The target was a TCP domain-containing protein.

Target sequence: MDSQASKHLDWCLKKAEKEIEELKKQKKKARHRGLLKIEPNRKLAVGHLEKARHNLEVFRLLRKNNSSDWSITAGFYTLYHCFLAIAVKHGYESRNQTCTIALMETLQEQGKISIDREIIEFMKYEEDEKNHEDSLIELREDYTYGVDLEVKDEDQLDKIEKLCVEFIDVVKGIVYEGG

Starting minibinder sequence: GLTPLERGFRRITREYEVAMRALRAELRAEARELGDPEGEDIDSRPIAELETRYLDKAADEVLRQQALQQ

Folding the sequences together gives this model.
Amino acid sequence: MDSQASKHLDWCLKKAEKEIEELKKQKKKARHRGLLKIEPNRKLAVGHLEKARHNLEVFRLLRKNNSSDWSITAGFYTLYHCFLAIAVKHGYESRNQTCTIALMETLQEQGKISIDREIIEFMKYEEDEKNHEDSLIELREDYTYGVDLEVKDEDQLDKIEKLCVEFIDVVKGIVYEGG
Amino acid sequence: GLTPLERGFRRITREYEVAMRALRAELRAEARELGDPEGEDIDSRPIAELETRYLDKAADEVLRQQALQQ
């Protein structure tokens, strides 16, 4: 049975293959904006996990210093690198954030991984907000002289930090398990 | 008035917003050239790299201001 996530994943794979084939015909360097199947790569997965750990340290530093917007961004990229670690462990290279999320949903539907639904929903919300916000950046009053115009309460930041810490532990199990 | 750290965060945020707008415009144009007429399906790797760079700049600003307090 094909789900919305599974159909999106298939489109991502077909798009990458098509783009690489077209560039090859033009004798240009291979590039793509989707997902490619690769050999599962534990070393690359460990590298992504290390980037996730770095971003969690950055999250904590920025949070302690009242930069909630940059803290949210650090939280997003902590979890995103966790997704990329899972992806390369399962043999996927991603160059597209919505494709990465669709991959995570598909792997979960297949029973190959178990991701807290709150993490997937947070990542979908933040990815969507980043695309919408970028389109409206010129129109937002965020260009005023306020230091941090978006107020995030401590409960939200507590939740994000907890998700990051817990998910890094889960991903360590996935990456180091079965080698 | 704003503290030095607050001014640093505002400067970094403004620079980031200008750079990200320019980068996304370039990536949307590239997507259109590759057959996505809406320009919505962009390459996310340069975006992640730019965001990571500015995250690190924000963290460095905290460390820089802490050093100046010593």

All structures and binding outcomes here were computed, and none was measured in an experiment.

Step 1 made I47W+A58E in helix 2 of the starting design. I47 had grazed target Y77, and A58 had rested against target W70. Predicted affinity decreased sharply, and the start remained the template, the best design so far. The variant could not be placed reliably on the target. A carboxylate beside the tryptophan or excess bulk at position 47 may have been responsible.

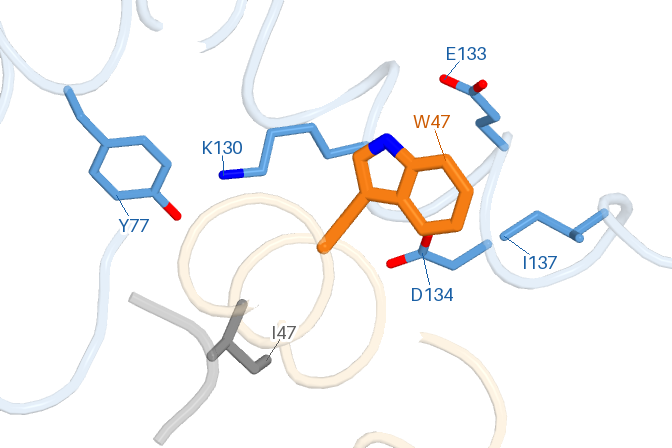
I47W overlaid on the earlier pose near target Y77 and K130, with the old side chain gray, the new one orange and target residues blue. Here and below, any dashes link polar atoms that lie close in one sampled model; some don't hold up in repeat predictions, and the text doesn't count them.

Step 2 tried T13F in helix 1, where the threonine had hydrogen-bonded to target W70. Computed binding stayed about level, and the template was kept. The phenylalanine lay against target W70 and Y143, so aromatic packing may have made up for the missing hydrogen bond.

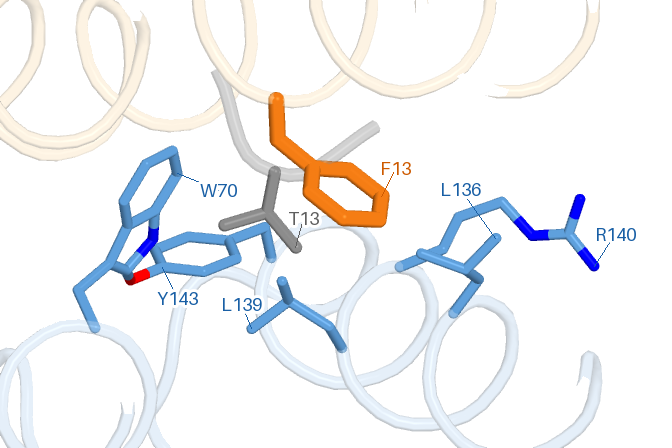
T13F beside target W70 and Y143.

Step 3 introduced S44Q at the start of helix 2. The serine had hydrogen-bonded to the backbone of target R95 and N96 and touched N96 and Q97. The variant came out ahead in the prediction and became the template. Q44 kept the backbone-to-backbone bond with target R95 and the contact with N96, and now bonded to the backbone of Q97. The longer amide side chain perhaps reached a better-placed partner.

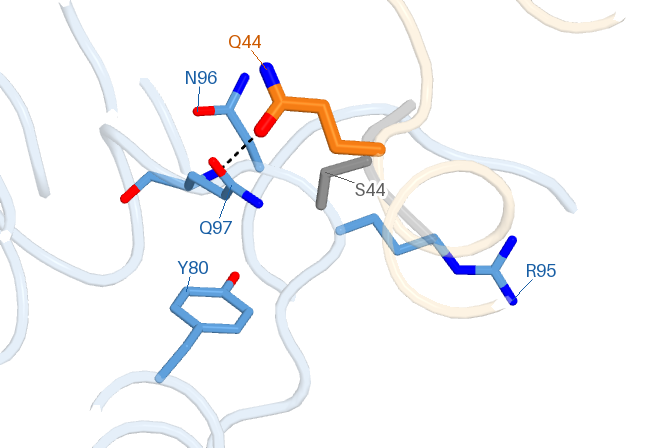
S44Q with target R95, N96 and Q97.

Step 4 combined R45F+E51A in helix 2. R45 had formed a salt bridge with target E93 while lying against the like-charged R95. E51 had touched target T73 and Y77, hydrogen-bonded to Y77 and paired with K130. Computed binding went down steeply, and both substitutions were dropped. The binder shifted: F45 only brushed target R33, A51 retained just Y77, and binder L34, D41 and Q44 lost interactions. Removing both residues' salt bridges probably unsettled the pose, though their effects were not separated.

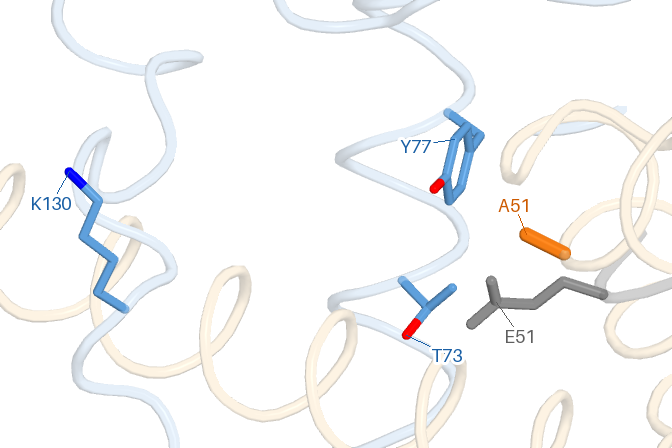
E51A with target T73, Y77 and K130.

Step 5 tested F9M+R45L. F9, in helix 1, had leaned on target L62 and S67, while R45 had engaged target E93 and R95. The pair was far inferior by the score and was discarded. No dependable pose emerged. As in step 4, a hydrophobic residue had replaced the arginine, hinting that its salt bridge mattered, although R45 was never changed alone.

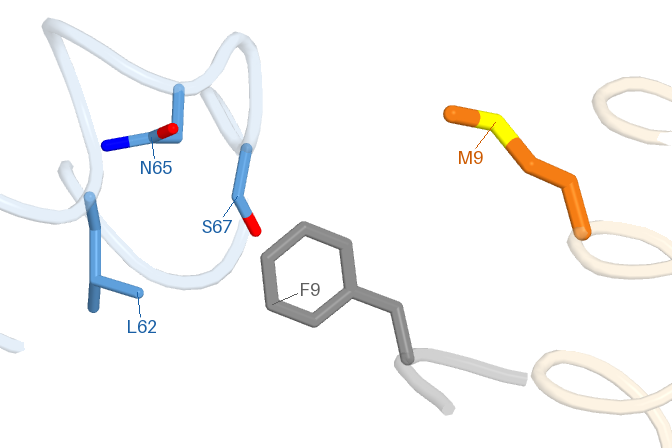
F9M overlaid on the earlier pose near target L62, N65 and S67.

Step 6 made Y16W+A59L, one substitution in each helix. Y16 had contacted target W70, and A59 target V58. The combination was expected to hurt binding, so the template stood. W16 added target R140 and L59 added target L61, while binder A58 moved from target W70 to L62. The extra bulk may have nudged helix 2 out of place.

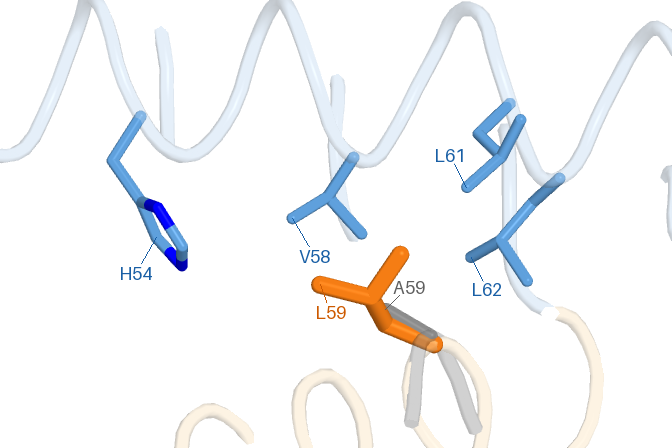
A59L near target V58 and L61.

Step 7 brought A58L+V62I into helix 2. A58 had touched target W70, and V62 target L61 and N65. Predicted affinity increased, and both substitutions entered the template. Each new side chain kept the old partners and also reached target L62. Together they probably filled this hydrophobic patch more fully, even though binder F9 lost target L62 and binder Y54 lost target W70.

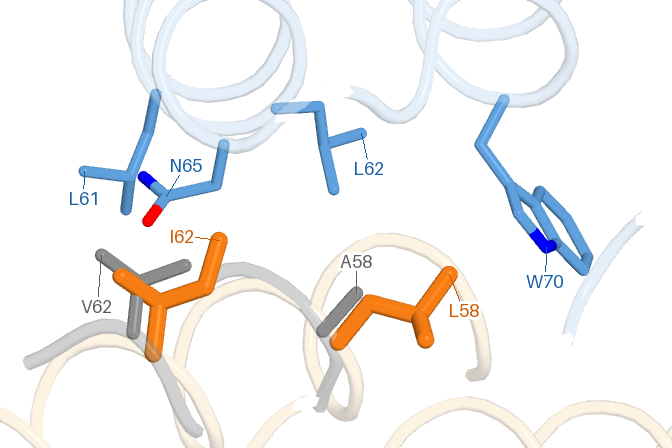
A58L+V62I against target L61, L62, N65 and W70.

Step 8 reversed a charge with E51R. In this template the glutamate had hydrogen-bonded to target Y77 and formed salt bridges with K130 and R140. The prediction was about even, and E51 stayed. The arginine kept the bond to target Y77, bonded to the K130 backbone and paired with D134. With both charges nearby on the target, either sign apparently could find a partner.

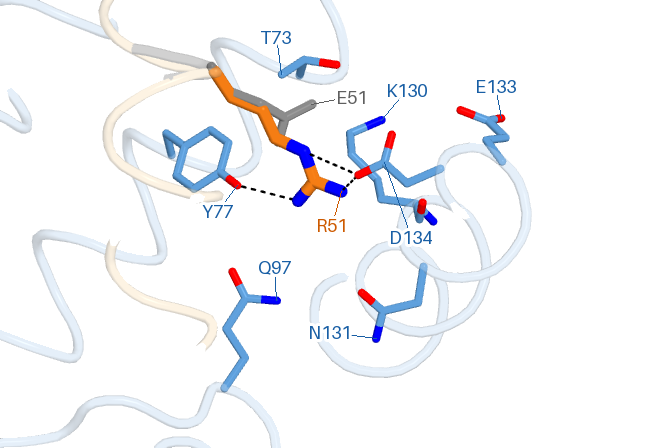
E51R among target Y77, K130 and D134.

Step 9 trimmed a helix 1 side chain with Y16A. The tyrosine had lain against target W70 and R140, hydrogen-bonding to the latter. Predicted affinity hardly changed, and the substitution was not adopted. A16 still touched target W70, and binder T13 now packed there too, suggesting that the tyrosine ring was dispensable.

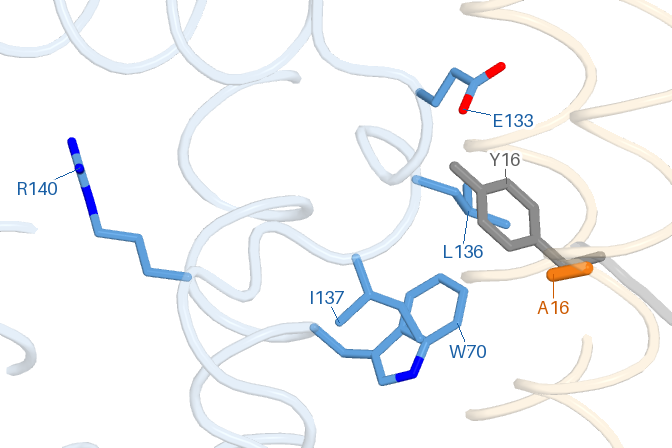
Y16A near target W70 and R140.

Step 10 tried L63M late in helix 2, where the leucine had rested on target L61. The variant was roughly equal by the score, and L63 was retained. Methionine only skimmed target L61, so close packing at this edge probably contributed little.

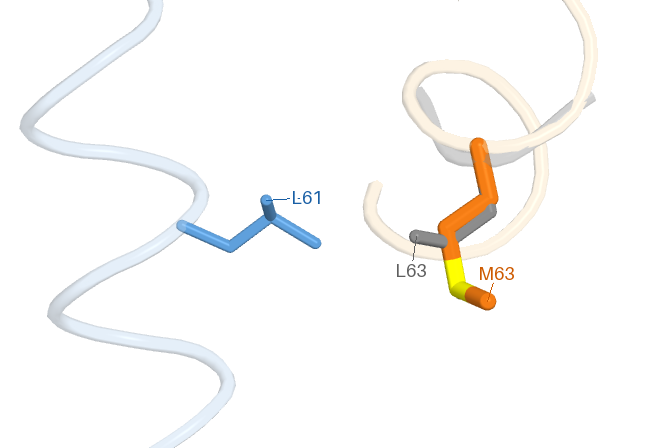
L63M beside target L61.

Step 11 made F9A+L58A. F9 had touched target S67, and L58 target L62 and W70. The variant came out far behind in the prediction and was set aside. A9 had no lasting contact, and A58 kept only target W70. Lost hydrophobic packing was the likely cause, consistent with step 7, but neither substitution could be blamed alone.

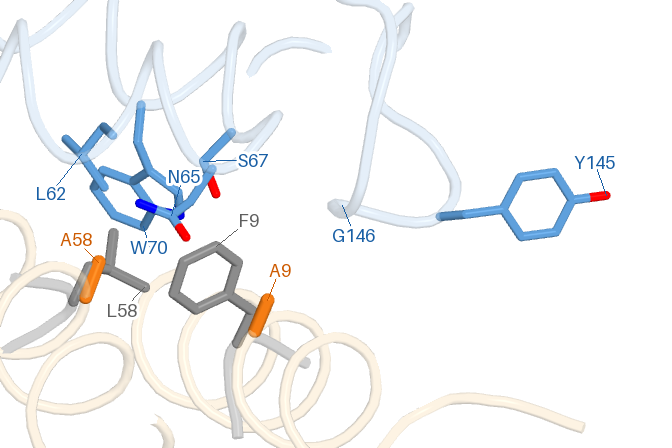
F9A+L58A with target L62, S67 and W70.

Step 12 placed L55Y in the middle of helix 2, where the leucine had nestled among target V58, W70, T73 and A74. Computed binding went down, and the template was unchanged. The tyrosine reached more of the target and hydrogen-bonded to its N55, but binder L5, F9 and T13 lost their interactions with target N65, S67 and W70. The larger ring may have levered helix 1 away.

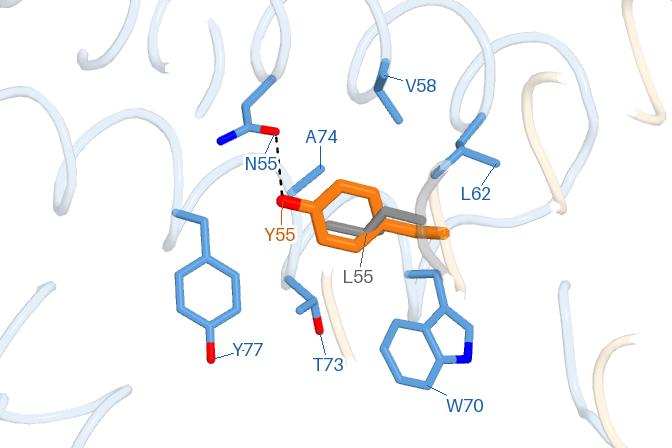
L55Y among target N55, V58, W70, T73 and A74.

Step 13 tested E51Y, replacing the glutamate that had engaged target Y77, K130 and R140. Predicted affinity decreased, so E51 remained. The tyrosine lay against target T73 and Y77 without hydrogen bonds or salt bridges, and the same helix 1 interactions disappeared as in step 12. Since arginine had been tolerated, this site seemed to suit a flexible, charged side chain better than a rigid ring.

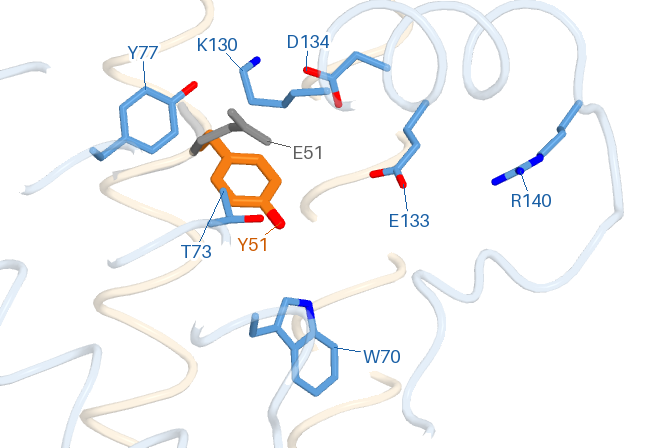
E51Y with target T73, Y77, K130 and R140.

Step 14 made R28T at a helix 1 position with no persistent target contact. It was expected neither to help nor to hurt, and was not carried forward. The threonine also found no stable partner, presumably because the position lay outside the interface.

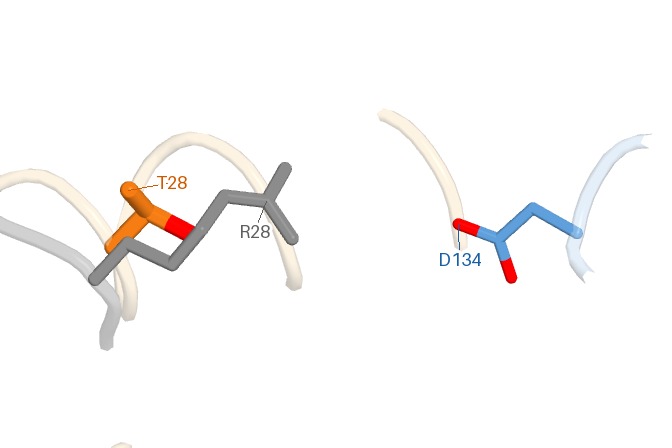
R28T shown with target D134.

Step 15 combined E6F+E17I in helix 1. E6 had lacked a regular partner, while E17 had touched target I137 and E141, bonding to the E141 backbone despite their like charges. Computed binding held about steady, as did the template. F6 reached target Y143, and I17 lay against target I137, R140 and E141. The added packing and relief of repulsion brought no clear gain, which the contacts did not readily explain.

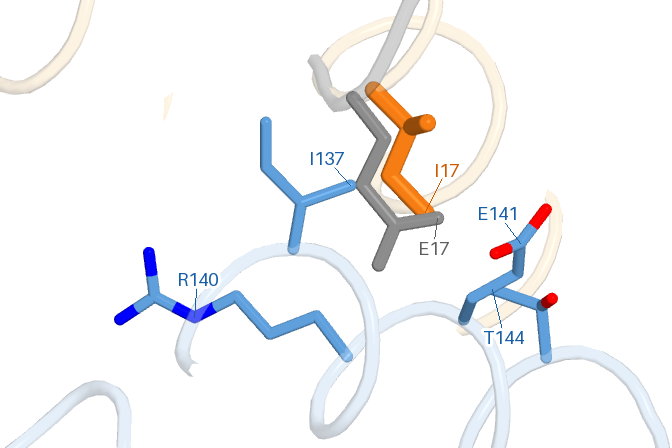
E17I near target I137, R140 and E141.

Step 16 introduced T52N in helix 2, where the threonine had made only glancing contact with target N55 and Y77. The variant was superior by the score and became the template. N52 leaned on target K51 and hydrogen-bonded to N55 and H81; its amide, both donor and acceptor, likely suited this polar site. Binder D41 and D43 also gained salt bridges to target R33 and R95, respectively, while binder E51 lost its hydrogen bond to target Y77.

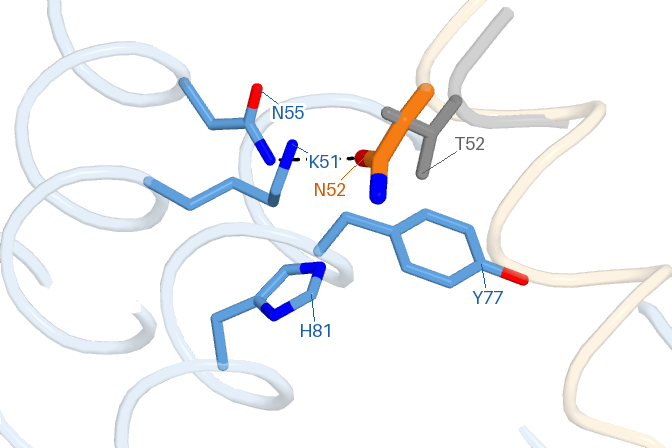
T52N with target K51, N55 and H81.

The best design overall carried S44Q+T52N+A58L+V62I. It came out far ahead of the start in the prediction, with a confidently modelled interface.

Final sequence: GLTPLERGFRRITREYEVAMRALRAELRAEARELGDPEGEDIDQRPIAELENRYLDKLADEILRQQALQQ

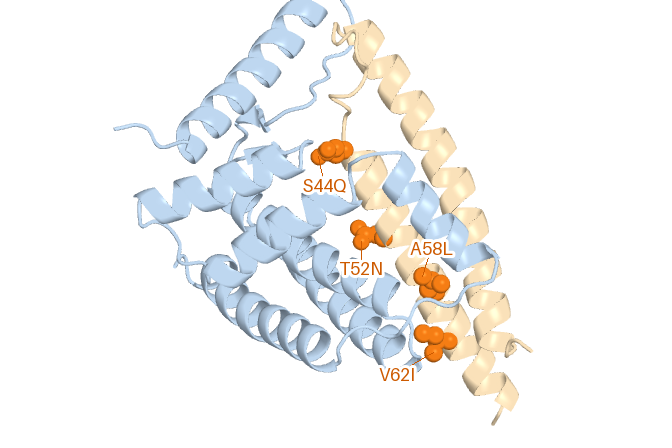
The final complex, with the target pale blue, the binder pale orange and side chains differing from the start as orange spheres.

The predictions favored a binder whose helix 2 laid aliphatic side chains over target V58, L61, L62 and W70: leucine at binder position 55, and leucine and isoleucine, introduced together, at 58 and 62. Beside that patch they favored amides, with binder Q44 reaching the target Q97 backbone and binder N52 bonding to target N55 and H81. Binder position 51 accepted a long side chain of either charge. Binder F9 and R45 appeared worth keeping, though only paired substitutions tested them, whereas positions 13, 16, 28 and 63 each tolerated the single substitution tried.

The predictions disfavored tyrosine at binder positions 51 and 55, even where it touched more of the target. Less certainly, because the substitutions came in pairs, they argued against a charge or a return to alanine at binder position 58, and against added bulk at 16, 47 or 59.